# Mutating a nanobody against a diguanylate cyclase domain

The surface covered by this nanobody was mostly helical, with a short stretch of strand and loop alongside, and it mixed hydrophobic side chains with charged ones. It belonged to a diguanylate cyclase domain-containing protein from Gammaproteobacteria. All structures and binding outcomes described here came from computation, not measurement.

Target sequence: AHDSLTGLPNRVTFNELLDQSIKLARRDQSKCAVLFIDLDRFKIINDSLGHAAGDLLLVETSRRLRACLAESDVVARFGGDEFVVILN

Starting nanobody: QVQLVETGGGLVQAGGSLRLSCAASGNIFSIILMGWFRQAPGKQRELVAAIAINGITVYADSVKGRFTISRDNTKGSVYLQMNSLKPEDTAVYYCAAVSATGITDFDDYWGRGTQVTVSS

Structure prediction before any mutation:
Amino acid sequence: AHDSLTGLPNRVTFNELLDQSIKLARRDQSKCAVLFIDLDRFKIINDSLGHAAGDLLLVETSRRLRACLAESDVVARFGGDEFVVILN
Amino acid sequence: QVQLVETGGGLVQAGGSLRLSCAASGNIFSIILMGWFRQAPGKQRELVAAIAINGITVYADSVKGRFTISRDNTKGSVYLQMNSLKPEDTAVYYCAAVSATGITDFDDYWGRGTQVTVSS
Repeated sequence: AHDSLTGLPNRVTFNELLDQSIKLARRDQSKCAVLFIDLDRFKIINDSLGHAAGDLLLVETSRRLRACLAESDVVARFGGDEFVVILN
Repeated sequence: QVQLVETGGGLVQAGGSLRLSCAASGNIFSIILMGWFRQAPGKQRELVAAIAINGITVYADSVKGRFTISRDNTKGSVYLQMNSLKPEDTAVYYCAAVSATGITDFDDYWGRGTQVTVSS
């Protein structure tokens, strides 16, 4: 399942992908990392510009996060302004 | 680091049209979202329309089909074409921008506003 606003994996899909990344890292004797990301000032901006504008900001943020990561890396949105990344 | 200046407000008869312009200066390439907001006396400021750098737009329900937002990313300008104006559109119209100072760090900037008055 995916987040309807951004198209990113949701929490459920993220957990499945993380489990897979951990299993692969153990098999290959390598490591992966998980990053938790909150947007600075999102609540303030959302309150001043409204939810519709805030949604545009979230969509743009998801695009920017995806663009700075490798194809093997995972970015997901858990809700609100929370994003989580797996670096493989 | 971003300054916004609105122009194009004024007095117009109901049914008429008006075009607002907003010019951004400063670090205009950091802007990822621009929009128009309005505030009538005694009311809260509300979103009218916004446009993201990728061209996706949103509109308040009250203006859909009558107002059109557009953006010139090369000039850092945003425009609001207001058609079929009604007395209830009377308000001060503010230009706003969201600037990205990092991937997850944002600041908002606001113009001083321009008065739009629609007479019956």

Residues are numbered sequentially along each chain, without an antibody numbering scheme. Every mutation was in the nanobody, and each variant was built on and compared with the best design so far, called the reference.

## 1. L33E

The L33E variant's predicted affinity for the target fell sharply. Leu33, in CDR1, had rested against the target's Ala53 and Leu56, whereas the glutamate variant could not be placed with confidence. Burying a carboxylate against nonpolar side chains costs it its water and offers no partner in return, which probably explains the loss.

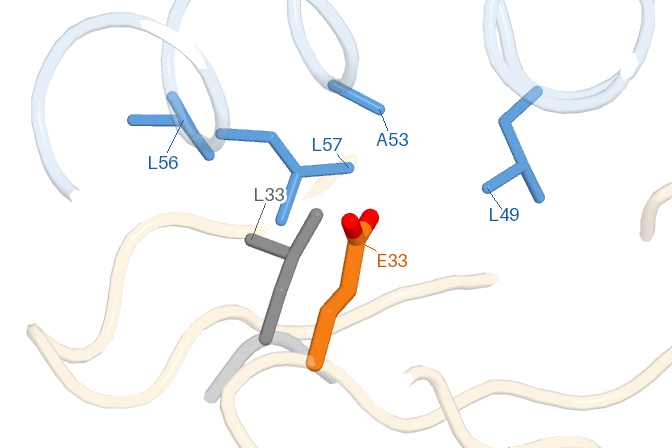
L33E near the target's Leu49, Ala53, Leu56 and Leu57, with the old side chain gray, the new one orange and target residues blue. The close-ups each come from a single predicted structure, whose polar contacts are dashed; some don't hold up in repeat predictions, and the text doesn't count them.

## 2. A52V and T104M

Set against the reference, A52V with T104M was predicted to bind equally well. In CDR2, Ala52 had only grazed the target's Leu56, while valine packed against both Leu56 and Glu60. In CDR3, Met104 kept threonine's contacts with the target's Ile37 and Leu39 and reached Thr61, but lost the backbone hydrogen bond to Asp40. The nanobody's Leu33, Ile56 and Val98 also shed packing, so gains and losses may have cancelled. The starting design remained the reference.

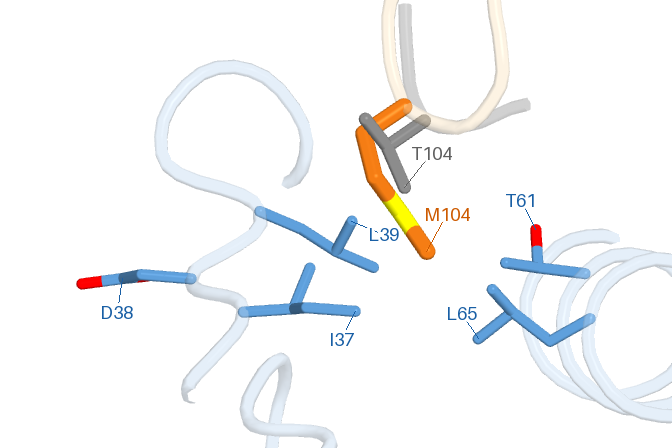
T104M with the target's Ile37, Asp38, Leu39, Thr61 and Leu65.

## 3. I32L and F106G

The prediction for I32L with F106G placed it far below the reference, with no reliable pose. Ile32 in CDR1 had lain against the target's Leu57 and Glu60. Phe106 in CDR3 had packed against the target's Leu39, Ile45 and Leu57, with its backbone hydrogen-bonded to Arg41. Replacing that ring with glycine could both empty a hydrophobic site and loosen the loop, although this pair alone could not assign the blame.

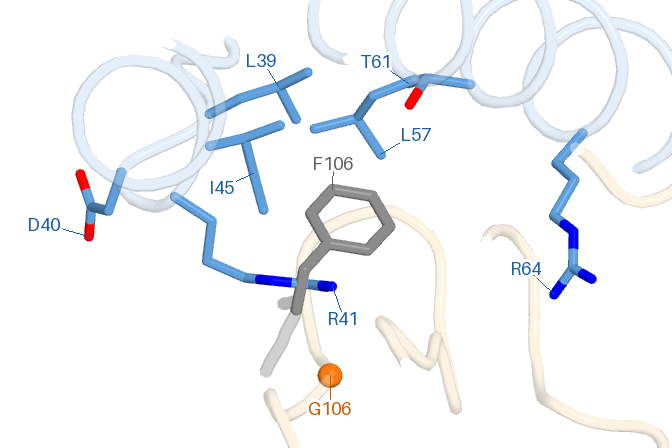
F106G amid the target's Leu39, Asp40, Arg41, Ile45, Leu57, Thr61 and Arg64.

## 4. I32Y and T104L

In our computational screen, I32Y with T104L was predicted to weaken binding. Its pose was uncertain, leaving it unclear what became of Ile32's contacts with the target's Leu57 and Glu60, or Thr104's with Ile37, Leu39 and Asp40. Since methionine had been tolerated at position 104, the bulky tyrosine was the likelier culprit, though leucine's branched shape could also have mattered.

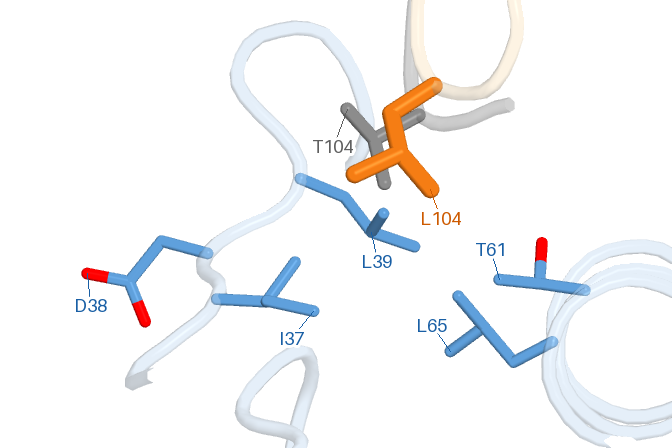
T104L beside the target's Ile37, Asp38, Leu39, Thr61 and Leu65.

## 5. V98Y and D105N

The modelled affinity of the V98Y and D105N variant decreased. Both positions were in CDR3, where Val98 had touched the target's Ile45 and Asp105 had sat near the like-charged Asp40. Asparagine should have eased that repulsion, so crowding by tyrosine seemed the more plausible cause, but there was no trustworthy pose to confirm it.

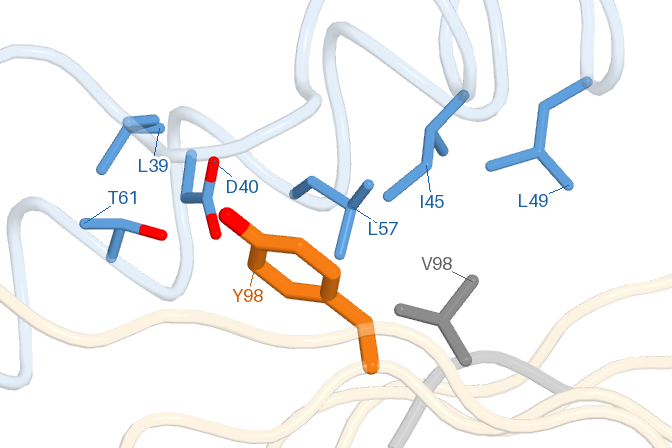
V98Y among the target's Leu39, Asp40, Ile45, Leu49, Leu57 and Thr61.

## 6. I53V

Compared with the reference, I53V was equivalent in predicted binding. Ile53 in CDR2 had hardly reached the target's Glu60, and valine settled against it, while the nanobody's Asp108 lost its hydrogen bond to the target's Ser48. One methylene group apparently mattered little at this edge of the interface, and the mutation was not kept.

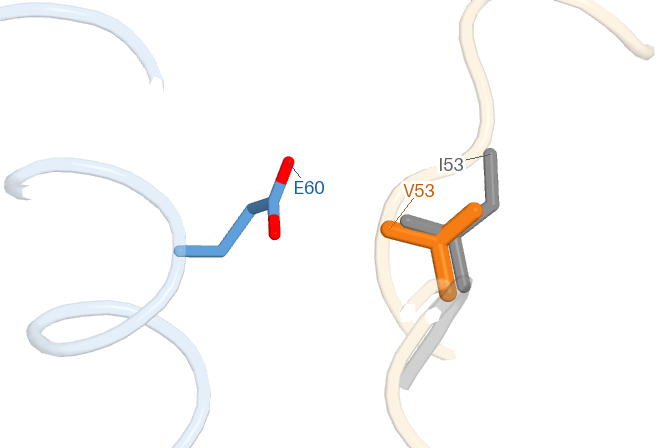
I53V next to the target's Glu60.

## 7. D107Y

D107Y came out below the reference in predicted binding. Asp107 in CDR3 had formed a salt bridge with the target's Arg41, and the tyrosine variant had no well-defined pose. A neutral ring cannot replace that charge pairing, which suggested that the acid helped hold the loop on the target.

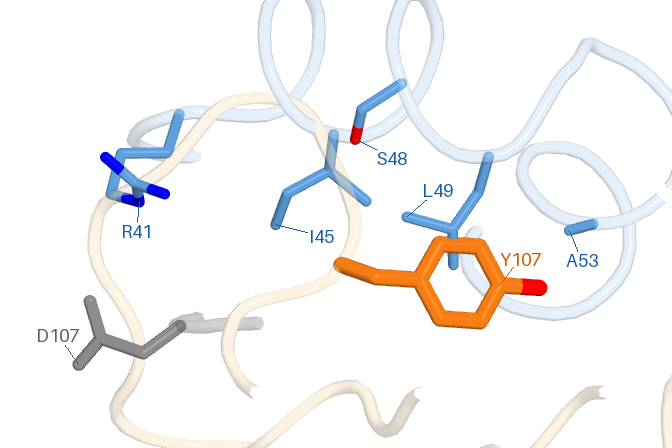
D107Y, laid onto the earlier design's pose, with the target's Arg41, Ile45, Ser48, Leu49 and Ala53.

## 8. G102R and T104S

Together, G102R and T104S were predicted to leave binding unchanged. Gly102 in CDR3 had hydrogen-bonded through its backbone to the target's Arg64, which the new arginine only brushed. Ser104 let go of the target's Ile37 but kept Leu39 and the backbone bond to Asp40. Elsewhere, the nanobody's Leu33 lost the target's Ala53, and its Asp108 lost the bond to Ser48. These contacts seemed dispensable, but the pair offered no advantage and was set aside.

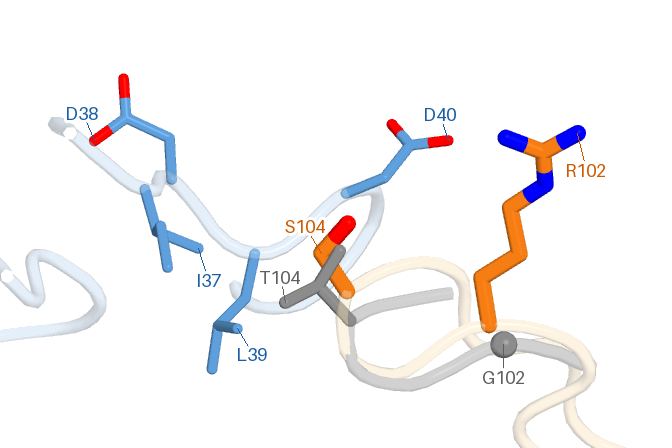
T104S and G102R, with the target's Ile37, Asp38, Leu39 and Asp40.

## 9. V58N and D105P

The V58N and D105P variant's computed affinity was maintained. Val58 in CDR2 had packed against the target's Ala52 and Leu56; asparagine kept Leu56 and hydrogen-bonded to the backbone of that alanine. Pro105 replaced a like-charge encounter with packing against the target's Asp40. The nanobody's Ile103 and Phe106 gained contacts with the target's Arg64 and Phe42, respectively, but Ile32 lost Glu60 and Thr104 lost its backbone bond to Asp40. The trade looked even, and the reference stood.

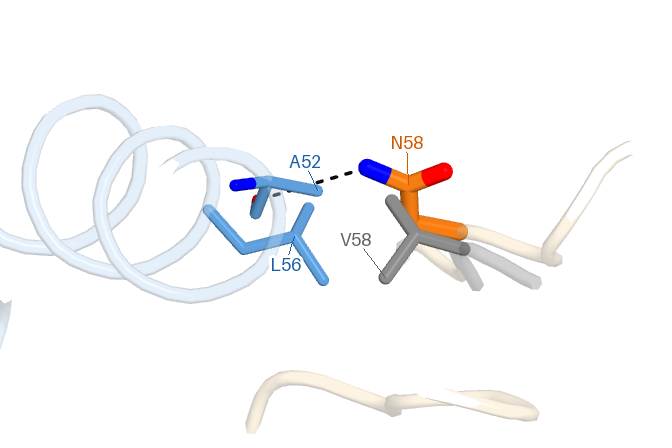
V58N against the target's Ala52 and Leu56.

## 10. I53G and V58G

Relative to the reference, I53G with V58G was predicted to bind less well, and its placement was unreliable. The glycines removed Ile53's marginal contact with the target's Glu60 and Val58's packing on the target's Ala52 and Leu56. Earlier substitutions at both positions had been tolerated but had retained side chains, so lost surface or a floppier CDR2 could have been responsible.

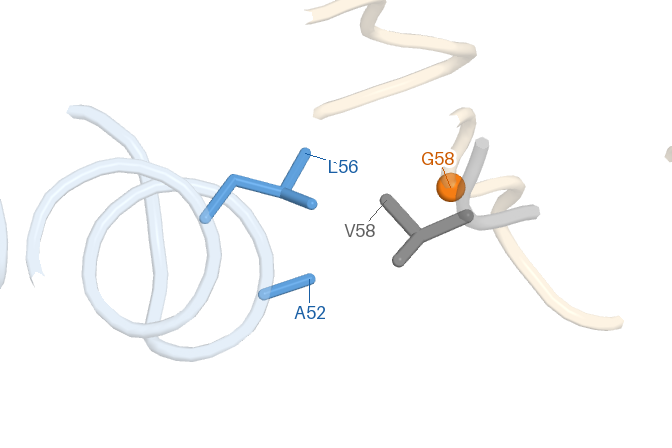
V58G facing the target's Ala52 and Leu56.

## 11. A52L

Modelling placed A52L above the reference. Where the nanobody's alanine had scarcely met the target's Leu56, leucine packed against Leu56 and Glu60. Its neighbors adjusted: Leu33 moved from the target's Ala53 to Leu57, while Ile56 lost Leu56 and Phe106 lost Leu57. Valine had reached the same two partners without a net gain, so leucine's extra length may have filled the space better, though T104M clouded that comparison. A52L became the reference.

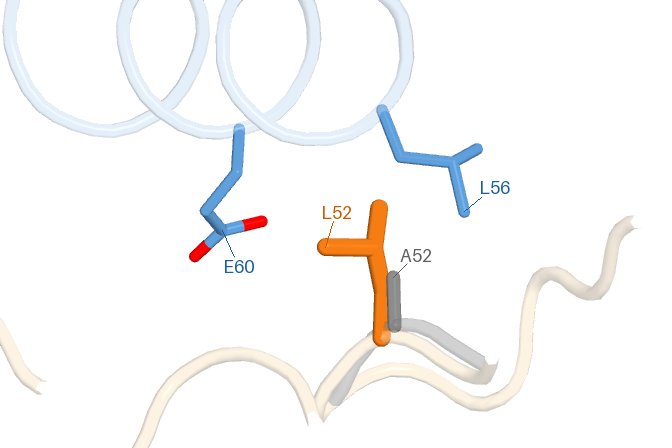
A52L with the target's Leu56 and Glu60.

## 12. I32L

On its own, I32L was predicted to make little difference to binding. Ile32 had packed against the target's Leu57, and leucine leaned on Arg64 instead, exchanging one contact for another at the same size. This pointed to F106G as the main cause of the loss in variant 3, although the reference had since changed. Isoleucine was retained.

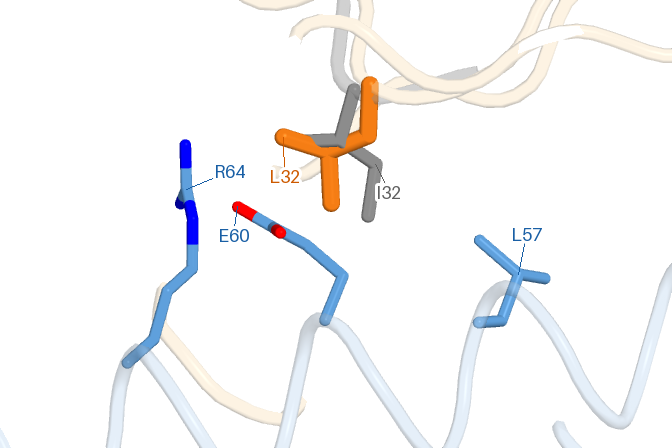
I32L near the target's Leu57, Glu60 and Arg64.

## 13. V98F and G102Y

With V98F and G102Y, predicted affinity dropped steeply and no dependable pose emerged. In the reference, Val98 lay against the target's Ile45 and Leu57, and Gly102 lightly touched Arg64. Position 102 had accepted arginine, whereas both variants with a ring at 98 had fared poorly. That hinted at limited room around Val98, but neither ring was tested alone.

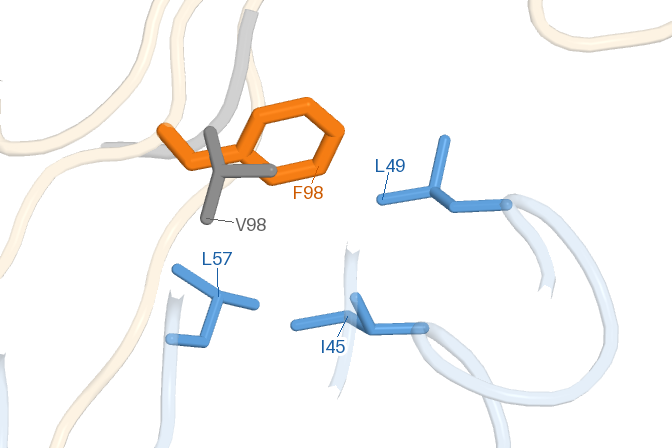
V98F with the target's Ile45, Leu49 and Leu57.

## 14. D108L

Measured against the reference only in computation, D108L was predicted to bind better. Asp108 in CDR3 had made a salt bridge with the target's Arg41 while pressing against Ile45 and Leu49. Leucine kept only the Leu49 contact, so added contacts could not explain the gain. Perhaps a charge was costly beside those hydrophobic residues, and the neighboring Asp107 sufficed to pair with Arg41. The reference now carried A52L and D108L.

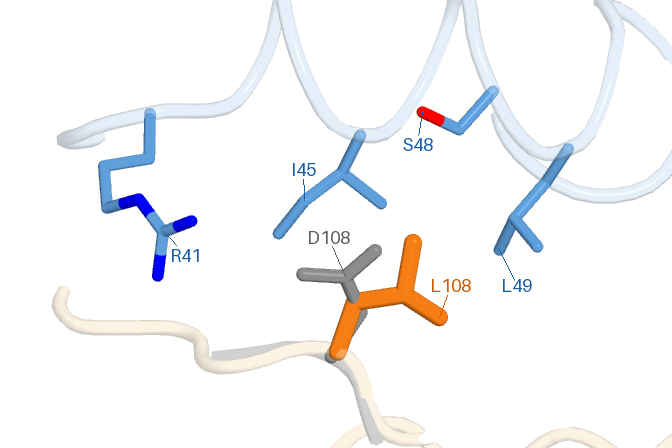
D108L beside the target's Arg41, Ile45, Ser48 and Leu49.

## 15. F106K

The prediction put F106K below the reference. Phe106 had packed against the target's Leu39 and Ile45, but lysine found no lasting contact. Thr104's backbone bond to the target's Asp40 and Asp107's salt bridge to Arg41 disappeared too. As with the earlier glycine, this suggested that a hydrophobic side chain at 106 anchored the surrounding loop.

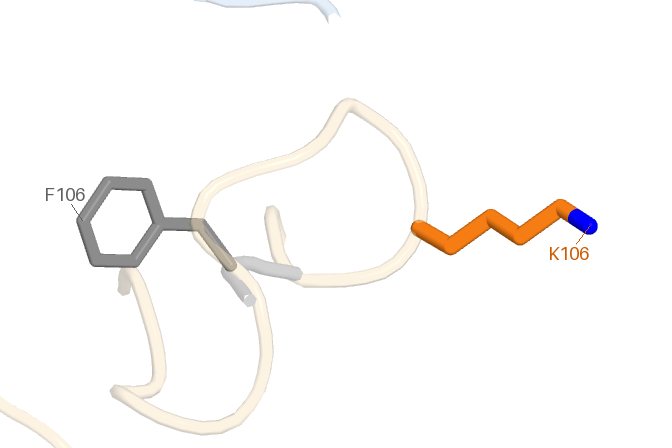
F106K, with the old binder laid onto the new pose and no target residue close enough to be drawn.

## 16. I32F

In the screen, I32F was predicted to weaken binding greatly. Isoleucine had touched the target's Leu57, while phenylalanine reached Leu57, Glu60 and Arg64, so the contacts alone did not account for the loss. With leucine tolerated here and tyrosine part of a weaker pair, an aromatic ring was plausibly too large or rigid to sit comfortably.

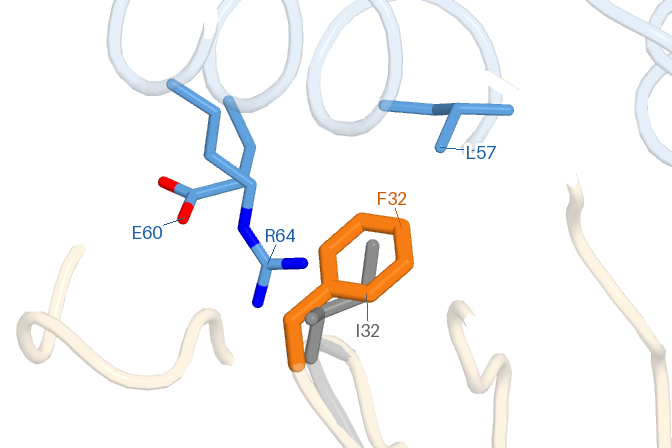
I32F against the target's Leu57, Glu60 and Arg64.

## 17. D107E and L108R

The D107E and L108R variant's expected affinity declined. Glu107 preserved the salt bridge to the target's Arg41, and Arg108 kept the Leu49 contact while adding a hydrogen bond to Ser48. No lost contact explained the result. Arginine returned a charge to a hydrophobic neighborhood and may have repelled Arg41, but the longer acid at 107 could also have contributed.

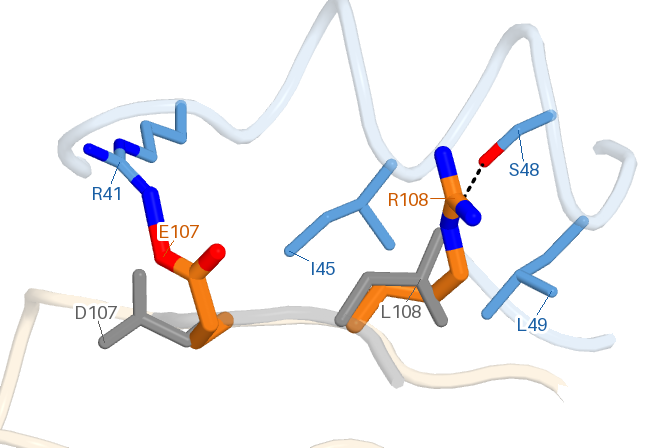
L108R and D107E with the target's Arg41, Ile45, Ser48 and Leu49.

## 18. N54T and F106L

Next to the reference, N54T with F106L was predicted to bind more strongly. Asn54 in CDR2 had skimmed the target's Glu60 and Arg63, whereas threonine packed against Arg63. Leu106 kept phenylalanine's contacts with the target's Leu39 and Ile45, and the nanobody's Leu108 gained Ile45. The smaller hydrophobic residue may have let CDR3 settle more closely, but the two mutations could not be credited separately. Both were kept.

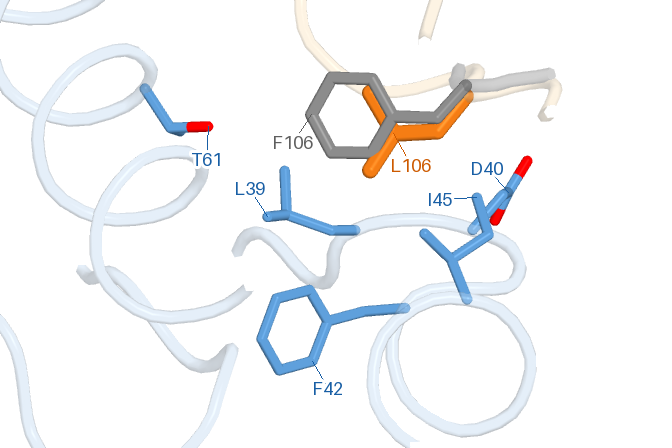
F106L among the target's Leu39, Asp40, Phe42, Ile45 and Thr61.

## What this target wants from a binder

The best design carried A52L, N54T, F106L and D108L. It was predicted to bind far better than the starting nanobody, and its modelled interface was moderately confident.

Final nanobody: QVQLVETGGGLVQAGGSLRLSCAASGNIFSIILMGWFRQAPGKQRELVAAILITGITVYADSVKGRFTISRDNTKGSVYLQMNSLKPEDTAVYYCAAVSATGITDLDLYWGRGTQVTVSS

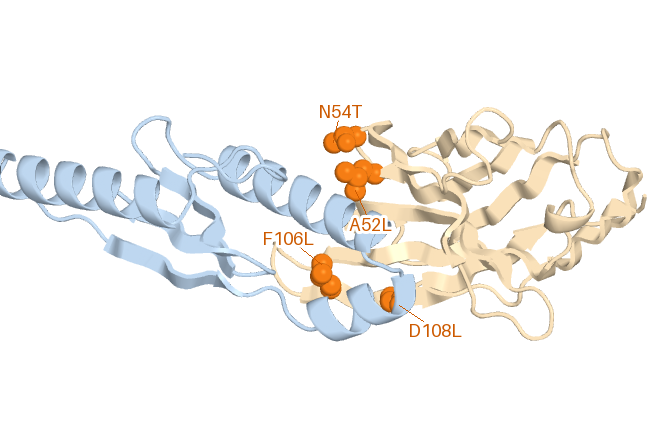
The whole final complex, with the target pale blue, the binder pale orange and side chains that differ from the start as orange spheres.

The predictions favored medium-sized aliphatic side chains over the target's hydrophobic surface. The nanobody's Leu33, Leu52 and Val58 covered the target's Leu56, while Ile32, Leu33 and Val98 met Leu57. Leucines at nanobody positions 106 and 108 covered the target's Leu39, Ile45 and Leu49. Leucine at 52 and at 108 had the clearest support, since each helped as a single mutation. The nanobody's Ile103, against the target's Arg64, Leu65 and Cys68, and its framework Phe37 and Trp110, against Leu49, also contributed contacts but were never varied.

Around that core, the predictions favored an acid at nanobody position 107 to pair with the target's Arg41. The final design also had backbone hydrogen bonds from Gly102 and Thr104 to the target's Arg64 and Asp40, and Thr54 resting on Arg63. Nanobody positions 53, 58, 102, 104 and 105 accepted some substitutions without a net gain.

The predictions argued against charged side chains at nanobody positions 33, 106 and 108, and against an aromatic ring at 32. On weaker evidence from paired mutations, they also disfavored rings at 98 and glycine in place of packing side chains. Overall, they favored side chains that suited the size and polarity of their site over those that simply touched more of the target.